This site on the ATP-dependent DNA helicase UvrD2 from Pelotomaculum posed a problem of mixed chemistry. Helices rich in arginine and lysine ran alongside exposed aliphatic side chains and a tyrosine, so a binder had to accommodate positive charge and nonpolar surface within one small area. The starting point was a helical minibinder of 72 residues. Every structure and every effect on binding described here was computed, not measured.

Target sequence: MKQGGLSTPCSNLEPYAHFNTFCACAKEEVIISKNGKEDLVRELKRFRLIKSREESIAVYLIFNKEEMDALITAYPTSEDELLKEKGFGKIKVGKYGKDILEIFKE

Starting binder: SNNNNKKGKGNLDEYDLIALRDFIRQIRQAIRQYKQGKVSKKVLRMHLKNIRDYDADEAYEAAKELEKALAQ

Here is the predicted structure of the unmutated complex.
Amino acid sequence: MKQGGLSTPCSNLEPYAHFNTFCACAKEEVIISKNGKEDLVRELKRFRLIKSREESIAVYLIFNKEEMDALITAYPTSEDELLKEKGFGKIKVGKYGKDILEIFKE
Amino acid sequence: SNNNNKKGKGNLDEYDLIALRDFIRQIRQAIRQYKQGKVSKKVLRMHLKNIRDYDADEAYEAAKELEKALAQ
């Protein structure tokens, strides 16, 4: 069997040090303001990538693009509000809700 | 950031490209499991729907692999 050889795929990876060096959010001192929609998008995408790797599942199982856009619009501030969003049932909110709400917390 | 065709294409930033590479690997695994009877066509259809959120050449190729498996 031939190894796929080298994979040289998306070369977008920084020179990773071979550790699972997660910078779960650069020390969260970064953006306390909520007026940056693009900042929210980046933080939500970072979060779901981290979780998808921790659980070895596809990122859309954390939330997909449509669900992420809806979160940004609804701007939930409690688990009850998060439960109202499409795609966020009790299991998903139980697993990810606290971390998601922290991204929106101001 | 937008790294669609290596860099700067479409709406994909660096997190999207990393996630896409992971997802493509998961898609290929799911296709193998489907051929072994371990997962259903529904799983492949869910992957196909969601890989289409990515506008990148490798996502297009993974979608073709899914369509081919679903047609068999």
């Amino acid at each position: 069997m031939k190894q796929g050889g080298l994979s040289t795929p998306c070369s977008n990876l920084e020179p990773y040090a071979h550790f699972n060096t997660f910078c779960a959010c650069a020390k969260e001192e970064v953006i306390i303001s909520k007026n940056g929609k693009e900042d929210l998008v980046r933080e939500l995408k970072r979060f779901r990538l981290i979780k998808s790797r921790e659980e070895s599942i596809a990122v859309y199982l954390i939330f997909n693009k449509e669900e992420m856009d809806a979160l940004i619009t609804a701007y939930p501030t409690s688990e009850d509000e998060l439960l109202k969003e499409k795609g966020f049932g009790k299991i998903k909110v139980g697993k990810y809700g606290k971390d998601i709400l922290e991204i929106f917390k101001e | 950031s937008n790294n669609n065709n290596k860099k700067g294409k479409g709406n994909l930033d660096e997190y999207d490209l990393i996630a896409l590479r992971d997802f493509i690997r998961q898609i290929r695994q799911a296709i193998r499991q489907y051929k072994q009877g371990k997962v259903s066509k529904k799983v492949l259809r869910m992957h196909l729907k969601n890989i289409r959120d990515y506008d990148a050449d490798e996502a297009y190729e993974a979608a073709k692999e899914l369509e081919k498996a679903l047609a068999q």

The first mutant changed binder Tyr15 to Gln; predicted binding was greatly diminished. The tyrosine, in helix 1, had lain against target Lys45 and Arg46 and hydrogen-bonded to the latter. With glutamine, no reliable bound arrangement emerged. Glutamine can also form hydrogen bonds, so the missing ingredient was probably the broad ring, which suits the long hydrocarbon stems of lysine and arginine.

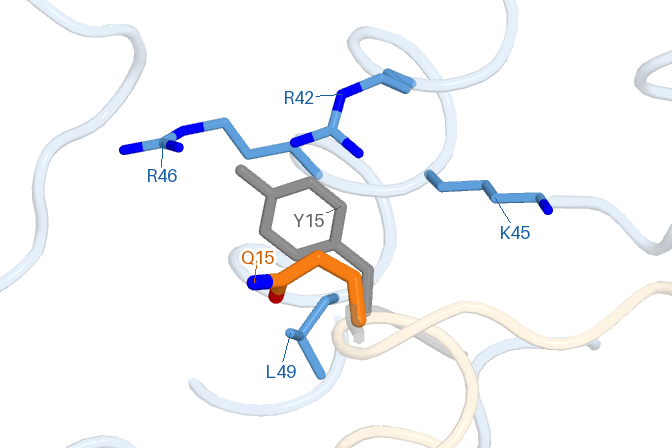
Tyr15 to Gln, overlaid on the earlier pose near target Arg42, Lys45, Arg46 and Leu49, with the old side chain gray, the new one orange and target residues blue. Here and below, any dashes link polar atoms that lie close in one sampled model; a bond that most other predictions lack is treated as absent in the text.

The short version for binder Asp22 to Ser: likely much worse binding. The aspartate, farther along helix 1, had formed a salt bridge with target Arg53, whereas serine held no lasting contact. A small neutral hydroxyl was apparently no substitute for a carboxylate facing that arginine.

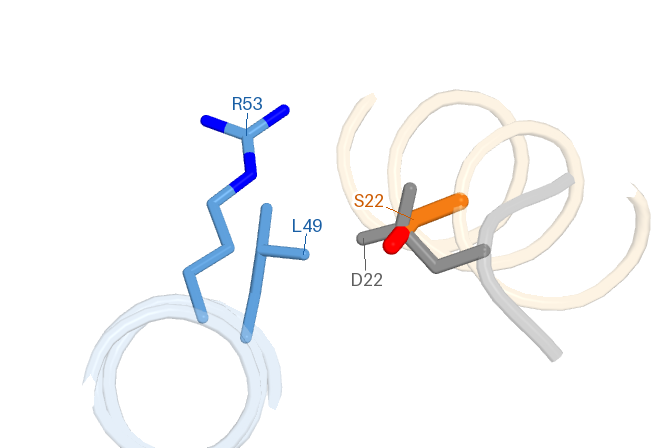
Asp22 to Ser, with target Leu49 and Arg53.

A mutant combining binder Asn3 to Ile, Glu14 to Gln, Asp16 to Asn and Leu17 to Ala was predicted to come out far behind the current lead, still the starting design. Glu14 had paired with target Arg42 and Asp16 with target Lys45, while the other two positions had no regular partner. The mutant could not be placed on the target with confidence. Removing two acids beside a basic surface was a plausible cause, but no edit could be singled out.

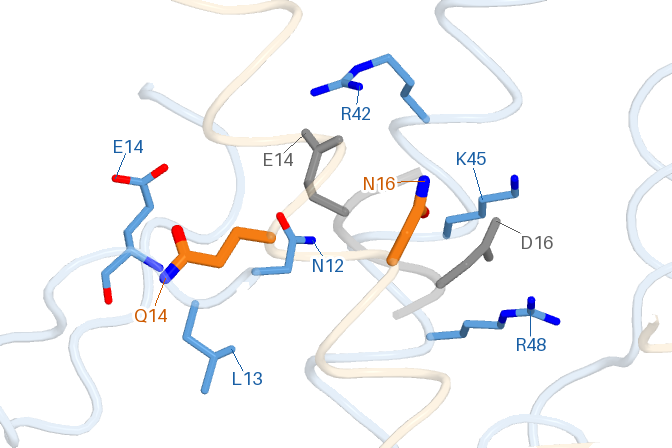
Asp16 to Asn and Glu14 to Gln, overlaid on the earlier pose near target Arg42, Lys45 and Arg48.

Changing binder Asp22 to Lys rendered the binder far less potent in the prediction. The salt bridge to target Arg53 gave way to a model with no dependable pose. Lysine would have set one positive charge against another, and together with the serine result this suggested a need for negative charge here.

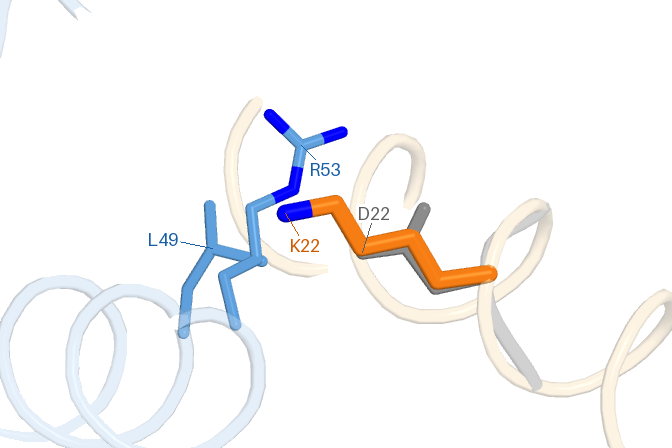
Asp22 to Lys, overlaid on the earlier pose near target Leu49 and Arg53.

With binder Phe23 changed to Gln, binding was expected to increase relative to the current lead. The phenylalanine in helix 1 had rested on target Ala58 and Tyr60, and the glutamine settled against target Val59 instead. A slimmer, flexible side chain may have let the helix sit more comfortably, although the contacts alone did not explain the gain. This mutant became the current lead.

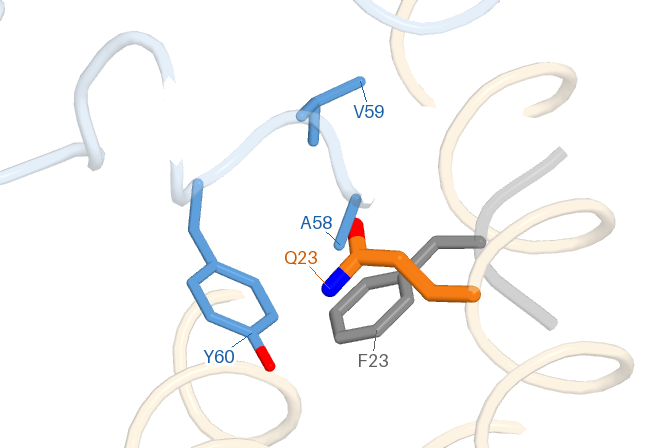
Phe23 to Gln, with target Ala58, Val59 and Tyr60.

The next mutant changed binder Asp16 to Ser; modelled binding was enhanced. Packing and a salt bridge with target Lys45 were replaced by a hydrogen bond to the same lysine, and the hydrogen bond from binder Tyr15 to target Arg46 reappeared. Binder Asp13 also paired with that lysine, so a second acid may have been unnecessary where a small hydroxyl would serve. Ser16 joined Gln23 in the current lead.

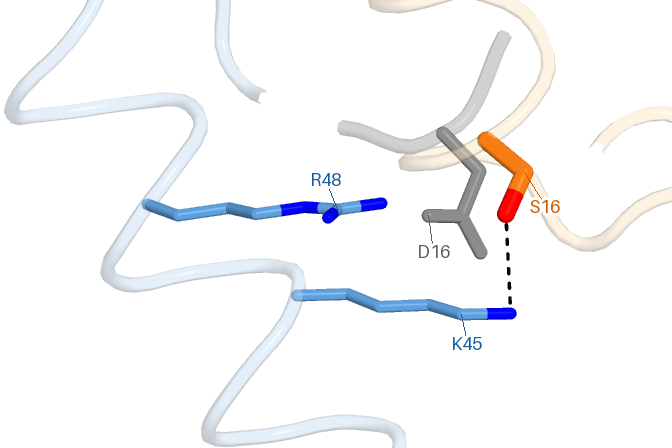
Asp16 to Ser, with target Lys45 and Arg48.

For binder Met46 to Ala, the short version was likely no change in binding. Both side chains packed against target Tyr60 from helix 2, suggesting that methionine's extra length added little. Binder Tyr15 lost its hydrogen bond to target Arg46 with no evident penalty. The current lead kept its methionine.

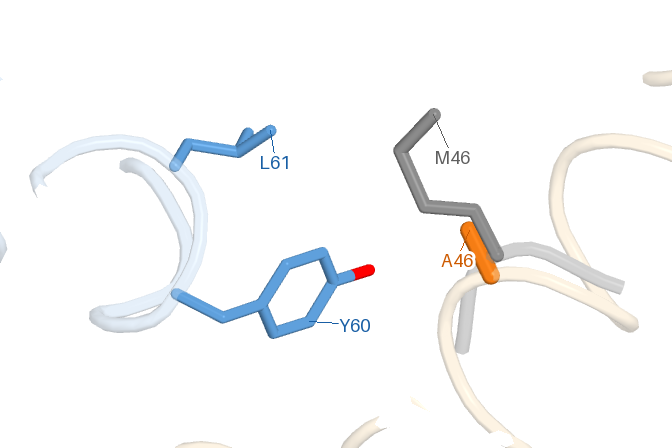
Met46 to Ala, with target Tyr60 and Leu61.

Binder Glu58 to Ala was predicted to come out about level with the current lead. Neither residue at this helix 3 position engaged the target consistently, which probably made the charge dispensable. The bond between binder Tyr15 and target Arg46 again dropped out, and the edit was not kept.

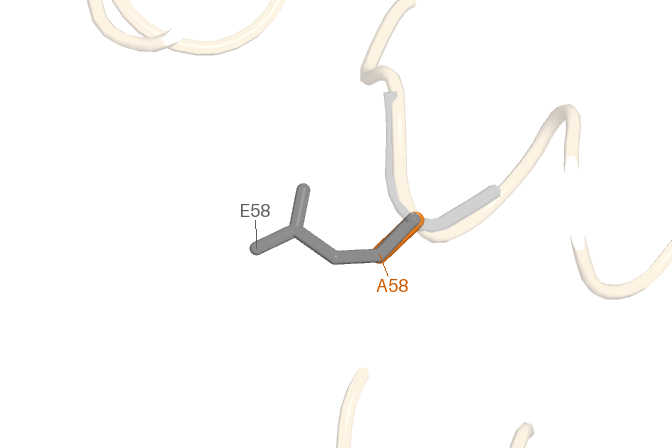
Glu58 to Ala, with no target residue near enough to draw.

Binder Asn50 to Ser made the design much less potent at binding, as modelled. Like the asparagine, the serine in helix 2 touched target Tyr60, while binder Gln23 shifted from target Val59 to Tyr60. These modest changes did not account for so large a drop, though the amide may have covered the ring better than a hydroxyl could.

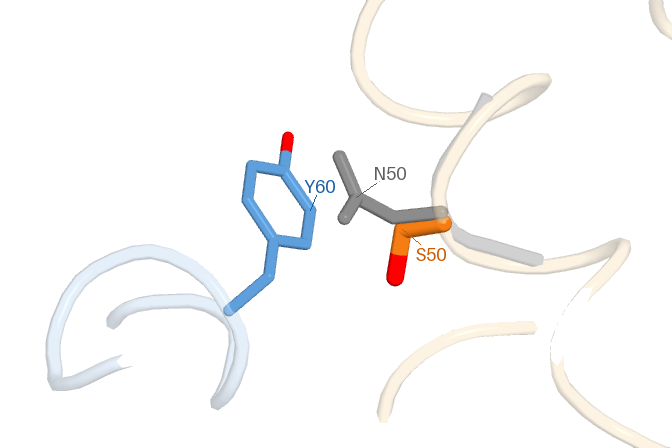
Asn50 to Ser beside target Tyr60, with the old binder overlaid on the new pose.

Once binder Glu14 to Leu, Tyr15 to Val, Ser16 to Arg and Gln26 to His were combined, binding was expected to fall far below that of the current lead. Glu14 no longer had a steady partner in the lead, but Tyr15 spanned target Arg42, Lys45, Arg46 and Leu49, Ser16 bonded to target Lys45, and Gln26 touched target Ala58. No credible complex was obtained. Losing the ring and placing arginine beside a lysine were both reasonable suspects, and this mutant could not separate them.

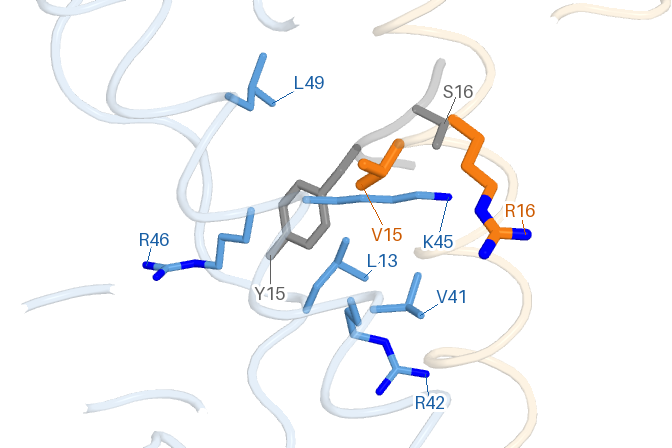
Tyr15 to Val and Ser16 to Arg, overlaid on the earlier pose near target Arg42, Lys45, Arg46 and Leu49.

Another mutant carried binder Asp13 to Lys, Glu14 to Ile, Tyr15 to Trp and Asn50 to Val; computed binding was sharply diminished. Its placement on the target was uncertain. The edits reversed the loop charge that had paired with target Lys45, enlarged the ring at binder position 15 and removed the amide against target Tyr60. Any of these could have been responsible, so tryptophan itself was not fairly tested.

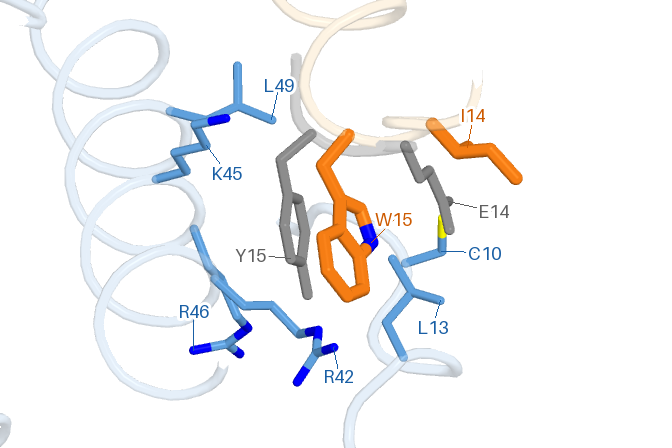
Tyr15 to Trp and Glu14 to Ile, overlaid on the earlier pose near target Arg42, Lys45, Arg46 and Leu49.

In brief, binder Ala19 to Asp likely meant much worse binding. The alanine in helix 1 had fitted against target Val59. Aspartate touched both Val59 and Leu49 of the target, and binder Tyr15 lost its hydrogen bond. Pressing a carboxylate against two hydrocarbon side chains probably cost it water without supplying a charged partner, however basic the wider site was.

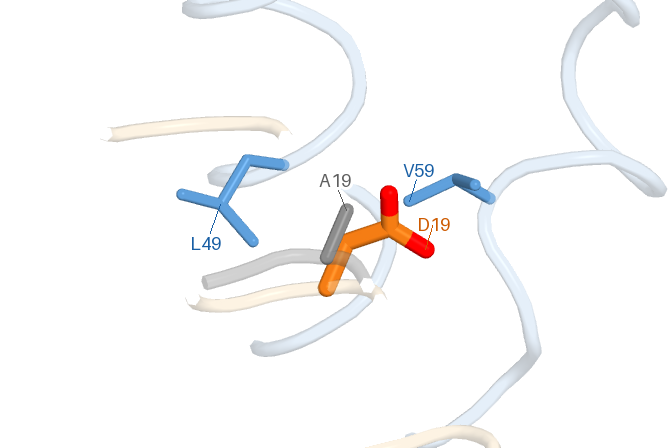
Ala19 to Asp, with target Leu49 and Val59.

A mutant with binder Asn2 to Pro, Lys9 to Met, Gln26 to Phe and Met46 to Ala was predicted to come out ahead of the current lead. Positions 2 and 9, in the binder's opening loop, made no sustained contact before or after, and Ala46 still met target Tyr60. Gln26 had reached only target Ala58, but Phe26 covered Ser56, Ile57 and Ala58 of the target loop. Binder Asp22 added packing against target Arg53, binder Gln23 moved from target Val59 to Tyr60, and binder Tyr15 gave up its hydrogen bond. The ring's wider coverage was an attractive explanation, though it was never tested alone. All four edits passed into the current lead.

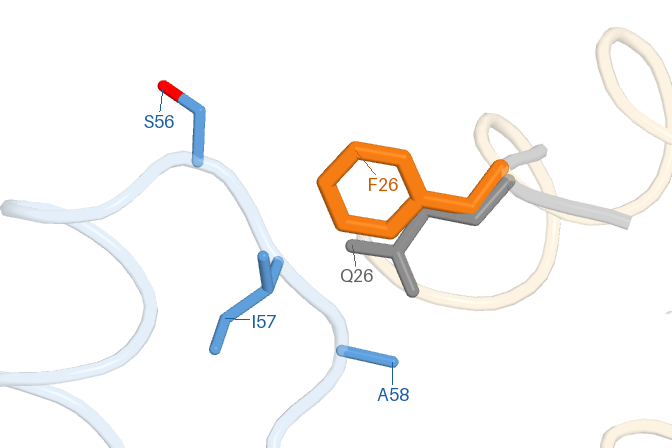
Gln26 to Phe, with target Ser56, Ile57 and Ala58.

Together, binder Ser1 to Asn, Asp13 to Ser, Ser16 to Asp and Phe26 to Met rendered the binder less potent in the prediction. Position 1 stayed clear of the interface. Ser13 only grazed target Lys45, whose salt bridge passed to Asp16. Met26 reached the same three loop residues as the ring had, but binder Asp22 lost its packing on target Arg53. Either the relocated acid or the more flexible side chain at 26 might have contributed.

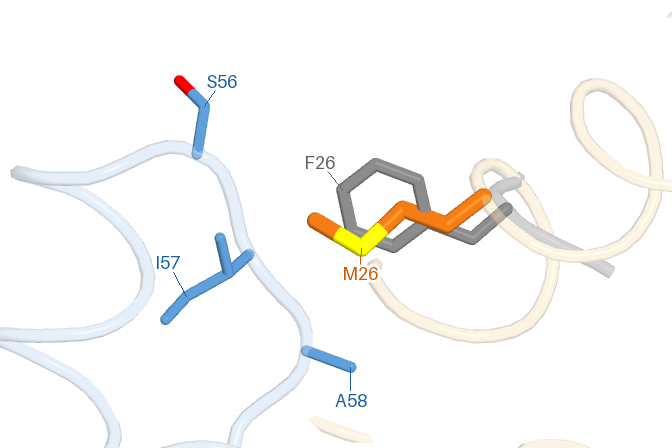
Phe26 to Met, with target Ser56, Ile57 and Ala58.

With binder Ser16 to Asp, Gln23 to Phe, Phe26 to Leu and Ala46 to Met, binding was expected to decrease relative to the current lead. The three reversions restored their original contacts with target Lys45, Ala58 and Tyr60, while Leu26 held target Ile57 and Ala58 but missed Ser56. Packing also disappeared between binder Tyr15 and target Leu49, binder Asp22 and target Arg53, and binder Asp53 and target Lys65. The result agreed with the earlier single edits at 16 and 23, without isolating the leucine's effect.

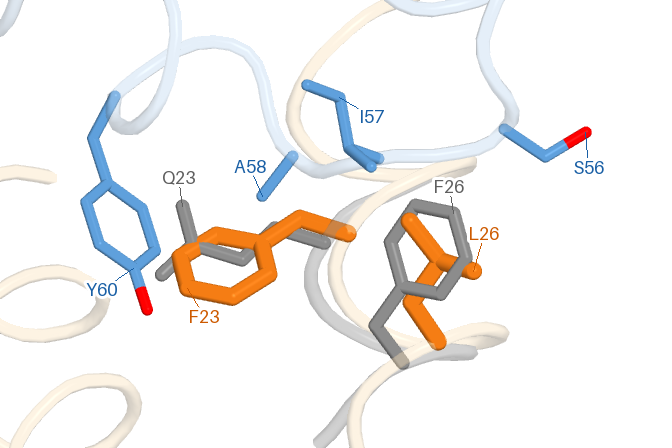
Phe26 to Leu and Gln23 to Phe, with target Ser56, Ile57, Ala58 and Tyr60.

The next mutant changed binder Asp53 to Glu; predicted binding was essentially preserved. Aspartate in helix 2 had packed against target Lys65, whereas glutamate merely brushed it, and binder Asp22 lost its packing on target Arg53. The exact fit of this acid seemed to matter little, and the current lead retained aspartate.

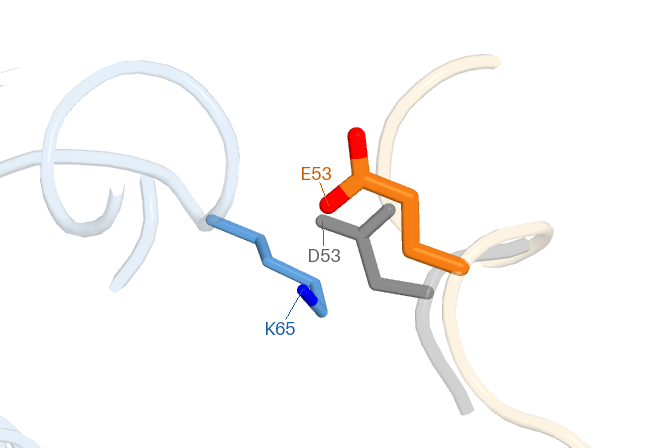
Asp53 to Glu, with target Lys65.

The short version for binder Ala46 to Tyr: likely far worse binding. Alanine had simply touched target Tyr60. The new ring packed on target Tyr60 and Leu61 and hydrogen-bonded to the Tyr60 backbone. Binder Gln23 gained contacts with target Ala58 and Val59, including a backbone hydrogen bond to the valine, while binder Asp22 lost its packing on target Arg53. The added contacts did not explain the decline. Since alanine and flexible methionine were both tolerated, a bulky, rigid ring may have strained the fit.

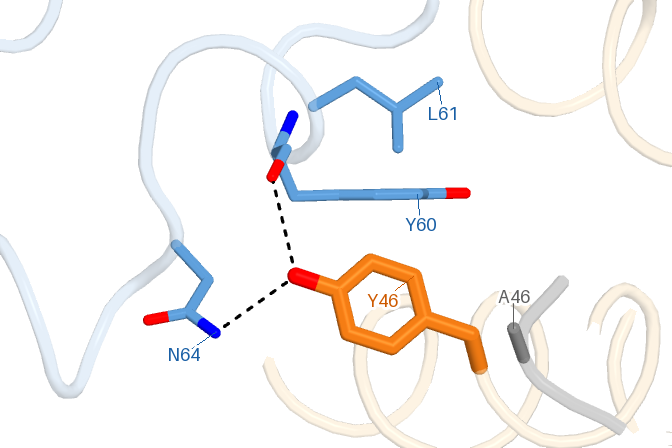
Ala46 to Tyr, with target Tyr60, Leu61 and Asn64.

Binder Tyr54 to Pro was predicted to come out far behind the current lead. The tyrosine, in the loop after helix 2, had only skimmed target Arg48 and Val59, and proline made no stable contact. Binder Ala46 also lost target Tyr60, and binder Asp53 lost target Lys65. Proline's constrained backbone may have distorted the loop and displaced the neighbouring helix.

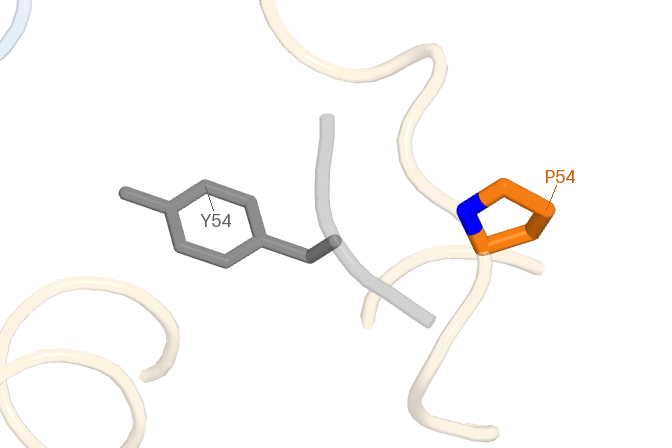
Tyr54 to Pro, with the old binder overlaid on the new pose and no target residue near enough to draw.

The best design overall carried Asn2 to Pro, Lys9 to Met, Asp16 to Ser, Phe23 to Gln, Gln26 to Phe and Met46 to Ala. It was predicted to bind far better than the start, with a confidently modelled interface, although binder Arg25 sat close to the like charge of target Arg53.

Final binder: SPNNNKKGMGNLDEYSLIALRDQIRFIRQAIRQYKQGKVSKKVLRAHLKNIRDYDADEAYEAAKELEKALAQ

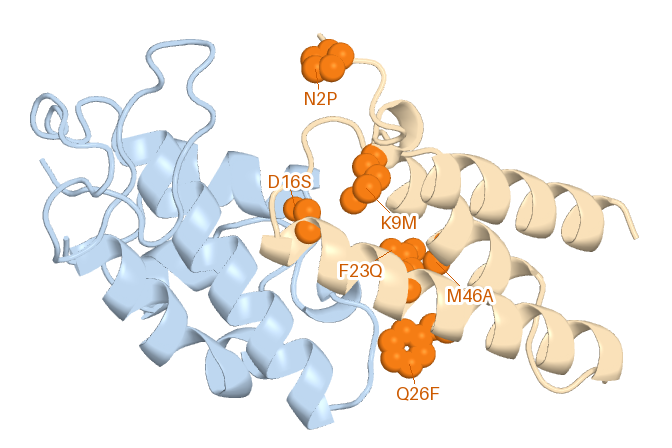
The whole final complex, with the target pale blue, the binder pale orange and side chains that differ from the start shown as orange spheres.

Overall, the predictions favored an interface carried by binder helix 1, with helix 2 supporting it at target Tyr60. On the basic side, they favored the ring of binder Tyr15 across target Arg42, Lys45, Arg46 and Leu49, where packing appeared more important than its intermittent hydrogen bond. They also favored an acid at binder position 22 for target Arg53, and a serine at 16 for target Lys45, alongside Asp13, which was never edited alone. On the nonpolar side, the preferred design set binder Ile18 against target Leu49, a small uncharged Ala19 against target Val59 and, on evidence from combined edits only, Phe26 over the target loop from Ser56 to Ala58. Around target Tyr60 it placed binder Gln23, the hydrogen-bonding His47, Asn50 and an alanine at 46, where methionine had done about as well. The predictions argued against removing or reversing the charge at binder position 22, replacing the ring at 15 with glutamine, putting an acid at 19, shortening Asn50 to serine, placing tyrosine at 46 or introducing proline at 54.